# Shaping a minibinder against a Bacteroidales DUF3168 domain-containing protein

Target sequence: MDDDIYPRAIRHIDLWNHNVEFIEQEDAWARPAVFVEFGPIEWEPFKCGCYRGRGNVVIHTVTDWMEGRHDRAFALSDAVVGALDGLCGAGFSGLTLLQTQTNHNHEDILENLDTFTVRYLREV

Starting 63-residue minibinder: NIKSAPMKAIIEALVKQMAKEAGADPKDMAELAKIFGSDDESFFRRVRRFIRRVLRRKRRRRQ

Predicted starting complex, target first:
């Protein structure tokens, strides 16, 4: 537990696995953990040979629930938003924060969800 | 895969920011760039190993 050294540390990162129970029950995953989830892409023809798409990306941050330590979840969410807002790359553009949501479905963990919209471009 | 580039870009942005805040040196940042420049199936394992190394080094410097 190194929150004193670096409150925004990410100790585990992976793609989101919809079998959430194994994450919450095993304690095998180092926390804070970040998982990346891609939502569906809705495609439309843009011009001959090209499609443009719209979708969401959800960043799950999973932290230990500790009485009085909600600031870690907030700090990590701030780091996620700061790193990703406006991010562009090959075949995609403009991650834009749409929604932040917090889930406390387990006594032992806090899950924060930052949802971004994203646009895609694809040539076929 | 259309999701591969945004996946890598997202993970790189997150890890790069965390590594810089944890005091990663230019050699560490060059290694991170090589991980994201490659297209192999060990990608997540290499990223997680990089994270562990950077955070372990930060703990030693505090002591």
């Amino acid at each position: 537990m190194d929150d004193d050294i670096y409150p925004r540390a990410i100790r585990h990162i992976d793609l989101w696995n919809h079998n959430v129970e194994f994450i919450e029950q095993e304690d095998a995953w180092a926390r804070p953990a970040v998982f990346v989830e891609f939502g569906p892409i809705e495609w439309e023809p843009f011009k001959c040979g090209c499609y443009r798409g719209r979708g969401n990306v959800v960043i799950h941050t999973v932290t230990d629930w500790m009485e009085g330590r909600h600031d870690r979840a907030f700090a990590l969410s701030d780091a996620v938003v700061g790193a990703l807002d406006g991010l562009c790359g090959a075949g995609f553009s403009g991650l834009t924060l749409l929604q932040t949501q917090t889930n406390h479905n387990h006594e032992d963990i806090l899950e924060n969800l930052d949802t971004f919209t994203v646009r895609y471009l694809r040539e076929v | 895969n259309i999701k591969s580039a945004p996946m890598k870009a997202i993970i790189e942005a997150l890890v790069k920011q965390m590594a810089k805040e944890a005091g990663a040196d230019p050699k560490d940042m060059a290694e991170l760039a090589k991980i994201f420049g490659s297209d192999d199936e060990s990608f997540f394992r290499r990223v997680r190993r990089f994270i562990r190394r950077v955070l372990r080094r930060k703990r030693r410097r505090r002591q």

The site combines a hydrophobic patch, including target Val36, Phe38, Val57, Val80 and Leu84, with a more polar stretch from target Asp2 to Asp14. Binder helix 1 covers the patch and reaches the polar stretch, along which helix 3 lies.

Every structure and outcome here is a computed prediction, with nothing measured in a lab. Mutations always refer to the binder, and each variant is built on, and compared with, the best sequence so far, called the working design.

## Helix 1 and helix 3

The variant p.Leu14Ala/p.Glu21Phe/p.Phe44Leu/p.Arg62Glu is a far poorer predicted binder. Originally, binder Leu14 rests against target Val80 and Leu84, and binder Glu21 forms a salt bridge with target Arg8. Shrinking the first and neutralizing the second could both be costly, but the variant cannot be placed reliably, so its contacts are unknown.

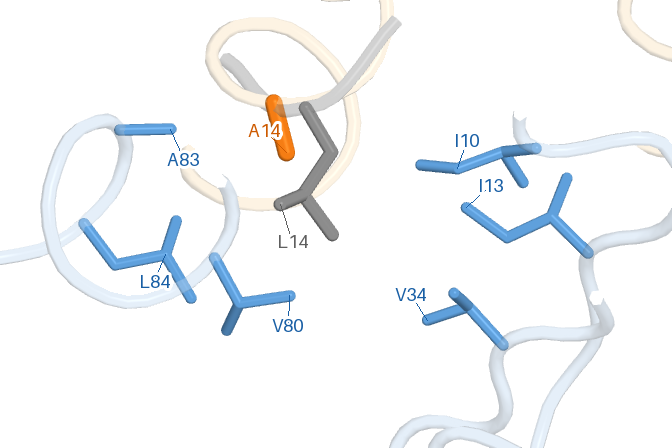
The p.Leu14Ala site near target Val80 and Leu84, overlaid on the earlier pose, with the old side chain gray, the new one orange and target residues blue. Here and below, any dashes link polar atoms that lie close in one sampled model; the description keeps to bonds found in a majority of the models.

With p.Ala5Arg/p.Ile51Trp, the result is a poorer predicted binder. Binder Trp51 keeps the contact with target Arg11 and adds a hydrogen bond to the target Ile10 backbone. However, position 5 loses target Ala90 and nearby helix 1 packing rearranges, which may outweigh that gain.

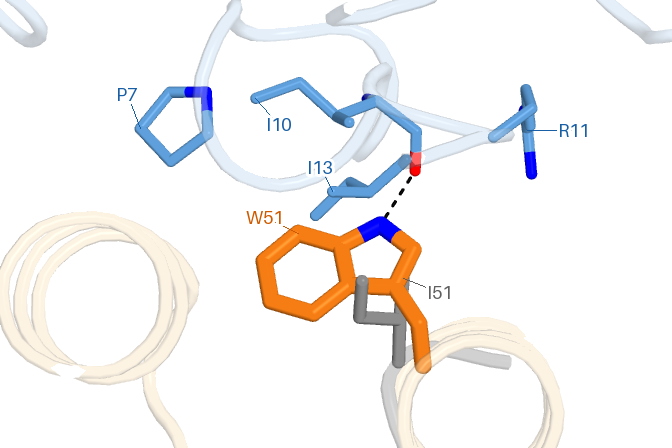
The p.Ile51Trp mutation beside target Ile10 and Arg11.

Combining p.Met7Leu/p.Met18Thr/p.Ala22Val/p.Asp25Ser gives a better predicted binder, which becomes the working design. Binder Leu7 adds target Val36 to methionine's partners, Leu15 and Phe38. Binder position 18 trades a hydrogen bond with target Tyr6 for one with the target Ile10 backbone, while Val22 settles against the tyrosine that alanine only grazed. Binder Ser25 makes no lasting contact. Closer fit along helix 1 plausibly helps, though no single mutation can be credited.

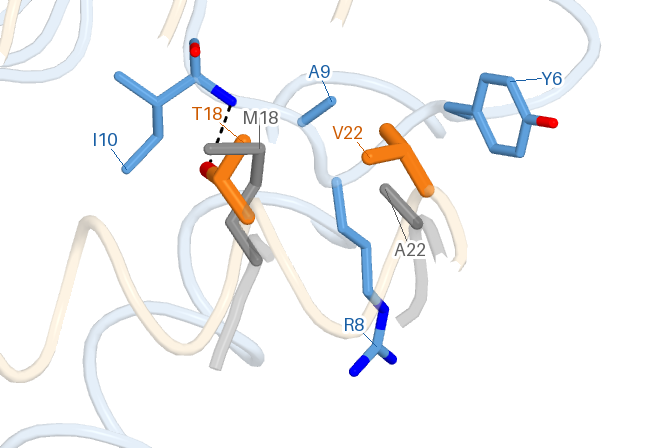
The p.Met18Thr/p.Ala22Val mutations with target Tyr6, Arg8, Ala9 and Ile10.

Next, p.Ala13Leu/p.Glu21Asn yields a far poorer predicted binder, with no dependable placement. Leucine may crowd the spot where binder Ala13 meets target Ala83. The shorter asparagine may also miss glutamate's contacts with target Tyr6, Arg8 and Ala9.

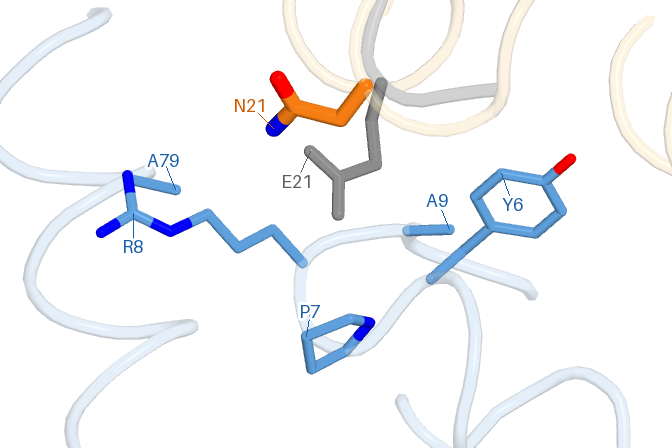
The p.Glu21Asn mutation overlaid on the earlier pose, near target Tyr6, Arg8 and Ala9.

The variant p.Ala9Ile/p.Thr18Asp/p.Phe44Lys/p.Arg62Ile is a poorer predicted binder. Binder Ile9 adds target Gly89, and Asp18 keeps threonine's contacts. Binder Lys44 forms a salt bridge with target Asp14 but gives up phenylalanine's packing against target Ile13 and Leu15, while position 62 releases target Ile5. The new charge pair may not repay the lost packing.

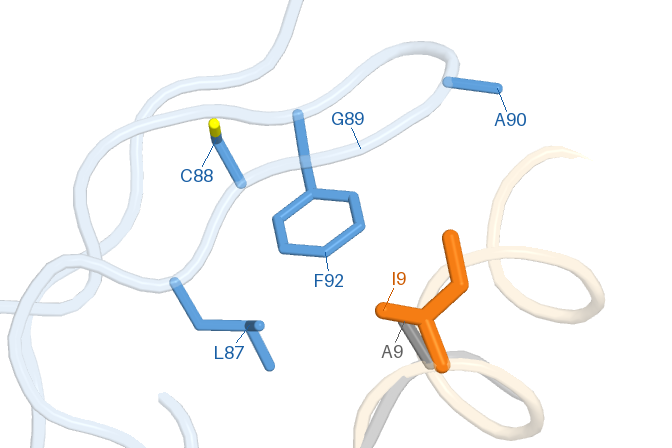
The p.Ala9Ile mutation beside target Leu87, Gly89 and Phe92.

Introducing p.Ile2Lys/p.Ala13Val/p.Val22Glu/p.Phe44Leu produces a comparable predicted binder, which is not kept. Binder Val13 reaches target Leu84 and Leu87, and binder Glu22 pairs with target Arg11. Meanwhile, position 2 leaves target Trp43 and brings a positive charge near target Arg122, so gains and losses may cancel.

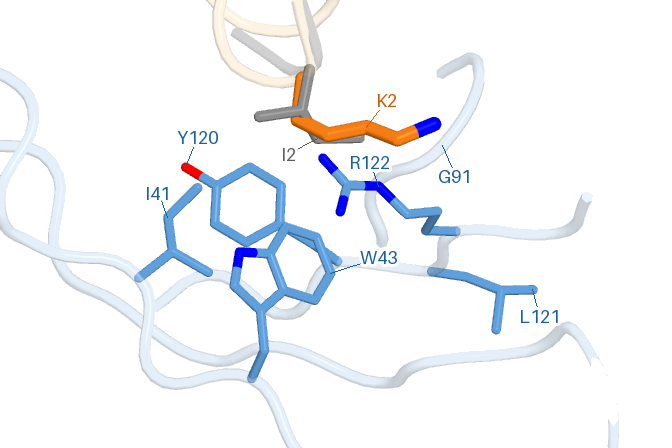
The p.Ile2Lys mutation near target Trp43 and Arg122.

## Helix 3 along the target's strand

The pair p.Phe44Leu/p.Val47Ala makes a better predicted binder and is carried forward. Binder Leu44 retains target Ile13 and Asp14 but loses Leu15, and position 47 gives up a marginal contact with target Ile13. Those losses do not explain the gain. Smaller side chains may let the helices settle, since binder Gln17 now meets target Ala83 and binder Arg48 lies against target Ile13.

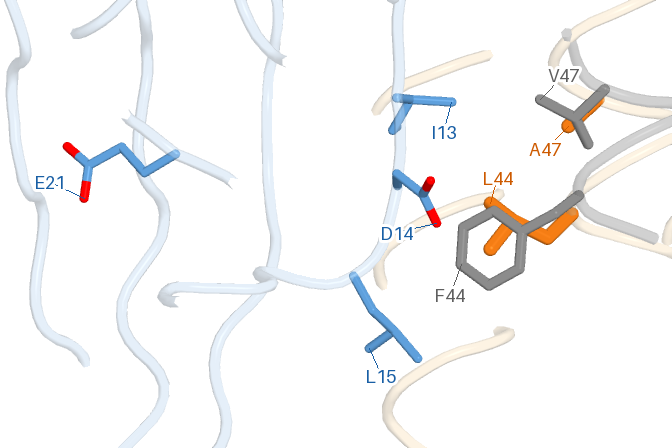
The p.Phe44Leu/p.Val47Ala mutations with target Ile13, Asp14 and Leu15.

Adding p.Ile51Tyr/p.Arg59Thr results in a far poorer predicted binder. Binder Tyr51 hydrogen-bonds to the target Ile10 backbone, as tryptophan did, but binder Leu44 loses target Ile13 and Asp14. Threonine also removes position 59's salt bridge with target Asp2. A large ring at position 51 may displace helix 3, although neither aromatic is tested alone.

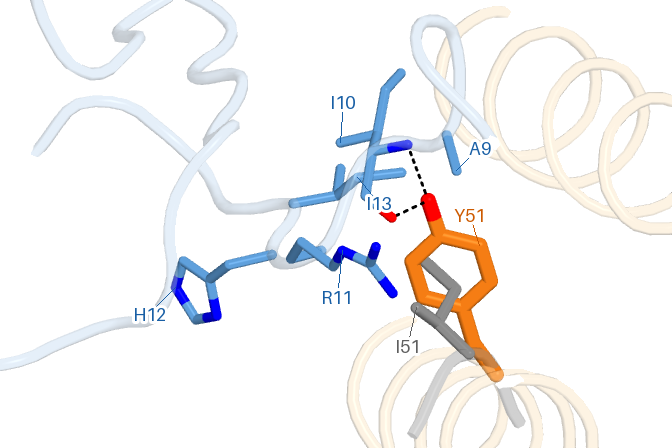
The p.Ile51Tyr mutation beside target Ile10, Arg11 and Ile13.

## The two ends of the interface

With p.Lys3Leu/p.Lys58Ala, the design becomes a better predicted binder, and both mutations stay. Binder Leu3 keeps target Phe38 and exchanges target Ile41 for Tyr120, aromatic surroundings that should suit an uncharged, hydrophobic side chain. Binder Ala58 rests on target Tyr6, which lysine scarcely reached, and binder Arg62 gains that ring too.

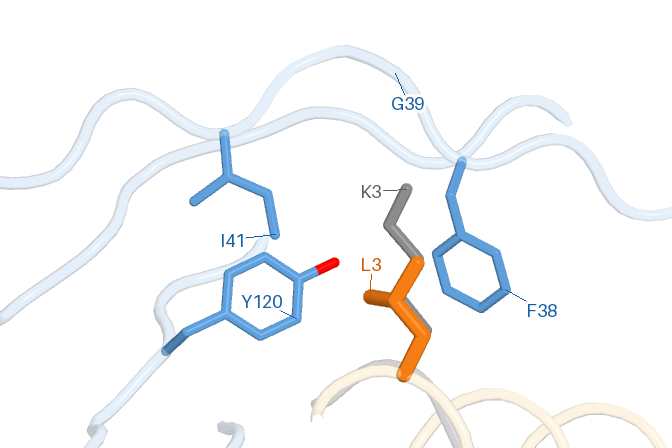
The p.Lys3Leu mutation near target Phe38, Ile41 and Tyr120.

The variant p.Ile11Val/p.Arg59Leu is about as good a predicted binder, and the working design stands. Binder Val11 still meets target Ile13. Binder Leu59 touches target Asp2 and Tyr6 and removes a positive charge near target Arg11, with no evident net benefit.

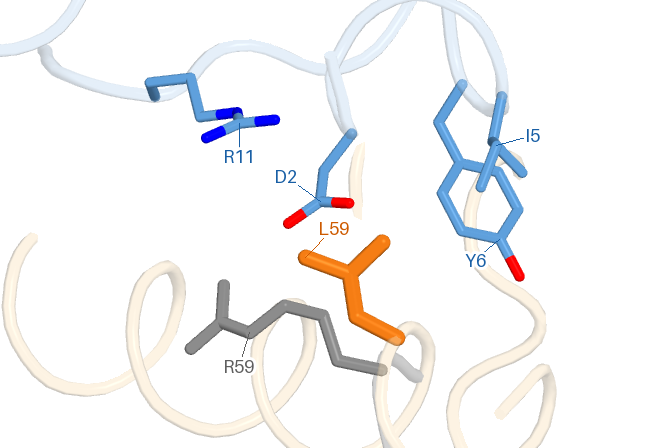
The p.Arg59Leu mutation among target Asp2, Tyr6 and Arg11.

## The hydrophobic patch and its borders

Together, p.Leu3Val/p.Ile10Asn/p.Ala13Leu/p.Leu14Ala give a far poorer predicted binder whose position on the target is uncertain. In the working design, binder Ile10 nestles among target Val36, Phe38, Val57, Leu84 and Leu95, while binder Leu14 spans target Ile10, Ile13, Val80 and Leu84. A polar amide and a lone methyl group probably fill these greasy spaces badly.

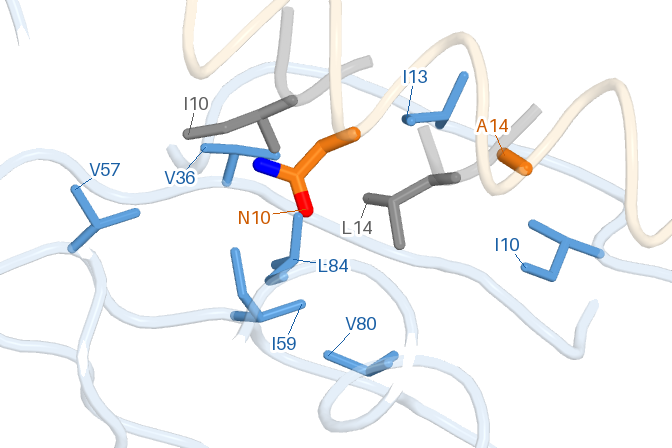
The p.Ile10Asn/p.Leu14Ala mutations with target Val36, Val57, Val80 and Leu84.

The pair p.Ile10Leu/p.Thr18Pro makes a poorer predicted binder. Leucine, branched differently from isoleucine, loses target Val36 and Leu95. Proline drops the hydrogen bond to the target Ile10 backbone and may distort helix 1, so either mutation could be responsible.

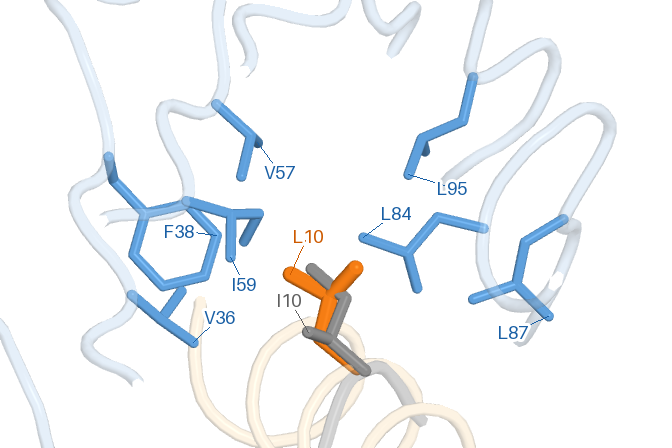
The p.Ile10Leu mutation among target Val36, Phe38, Val57 and Leu95.

Applying p.Pro6Tyr/p.Leu7Lys/p.Leu14Tyr/p.Arg62Met leaves a far poorer predicted binder, without a trustworthy arrangement. Lysine puts a charge where binder Leu7 meets target Leu15, Val36 and Phe38. The tyrosines may overfill the spaces held by binder Leu14 and Pro6, the latter against target Phe38 and Phe92.

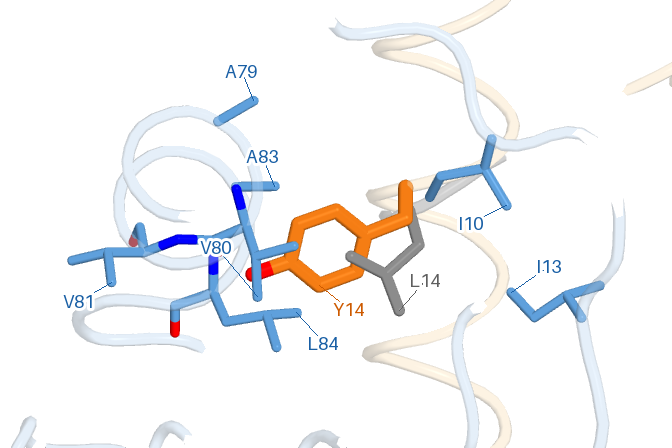
The p.Leu14Tyr mutation overlaid on the earlier pose, near target Ile13, Val80 and Leu84.

After p.Ala5Lys/p.Glu41Pro/p.Arg46Lys/p.Arg48Lys, the design is a similar predicted binder, and the mutations are not adopted. Binder Lys48 loses arginine's hydrogen bond to the target Ile13 backbone but preserves the salt bridge with target Asp14, suggesting that either positive residue serves. Binder Lys5 keeps target Ala90, and positions 41 and 46 still lack stable target contacts.

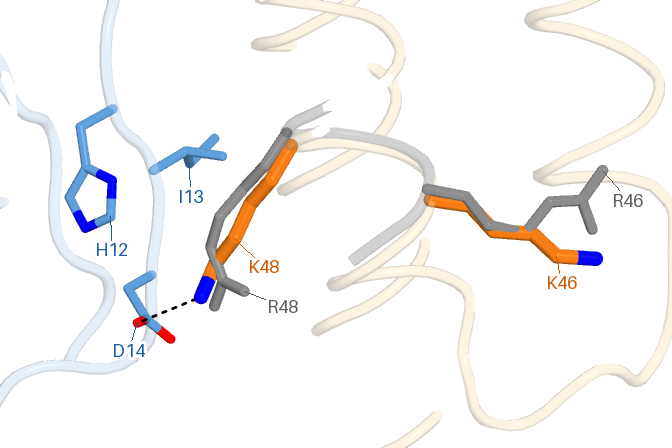
The p.Arg46Lys/p.Arg48Lys mutations with target His12, Ile13 and Asp14.

The variant p.Leu14Tyr/p.Leu44Tyr is a far poorer predicted binder and cannot be positioned with confidence. Crowding at binder position 14, near target Val80 and Leu84, is the likelier cause, since position 44 earlier accommodated phenylalanine beside target Asp14.

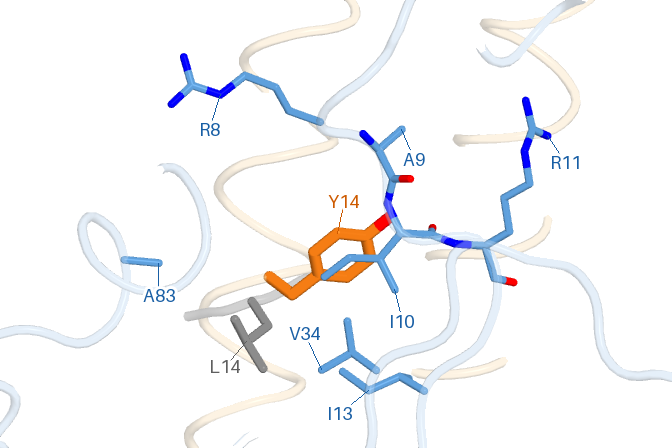
The p.Leu14Tyr mutation overlaid on the earlier pose, beside target Ile10, Ile13 and Ala83.

Combining p.Ile2Glu/p.Leu7Phe/p.Thr18Trp/p.Arg62Trp produces a far poorer predicted binder. Binder Phe7 keeps leucine's partners, but Glu2 only skims target Trp43 and Arg122. Binder Trp18 loses the hydrogen bond to target Ile10, and binder Trp62 loses target Ile5. These scattered losses may add up.

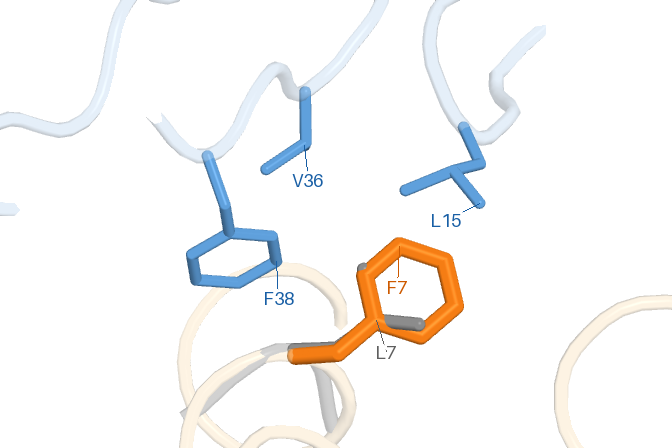
The p.Leu7Phe mutation against target Leu15, Val36 and Phe38.

## The whole interface

The best design carries p.Lys3Leu/p.Met7Leu/p.Met18Thr/p.Ala22Val/p.Asp25Ser/p.Phe44Leu/p.Val47Ala/p.Lys58Ala. It is a far better predicted binder than the start, with a confidently modelled interface.

Its sequence: NILSAPLKAIIEALVKQTAKEVGASPKDMAELAKIFGSDDESFLRRARRFIRRVLRRARRRRQ

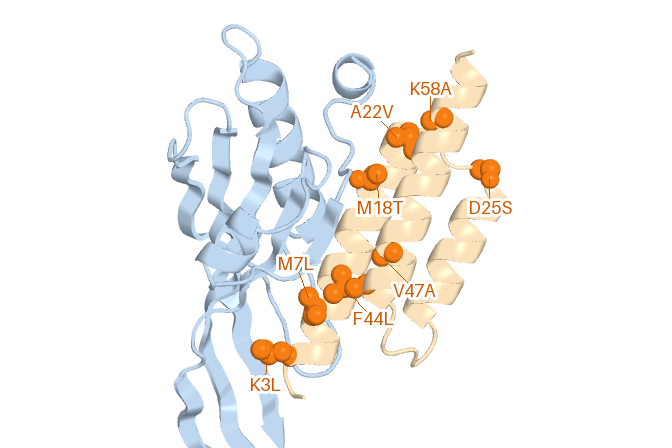
The final complex, with the target pale blue, the binder pale orange and side chains that differ from the start as orange spheres.

The predictions favor an aliphatic face on helix 1, with binder Leu3, Leu7, Ile10 and Leu14 covering the hydrophobic patch. Farther along, they favor binder Thr18 and Glu21 hydrogen-bonding to the target's loop backbone, with Val22 against target Tyr6. On helix 3, they favor modest side chains at positions 44, 47, 51 and 58, and a positive charge at 48 facing target Asp14.

Because mutations were tried in groups, the cautions are inferences. The predictions argue against shrinking or enlarging binder Leu14, placing polar or charged residues at 7 or 10, removing Glu21, putting proline or tryptophan at 18, and adding a large aromatic ring at 51.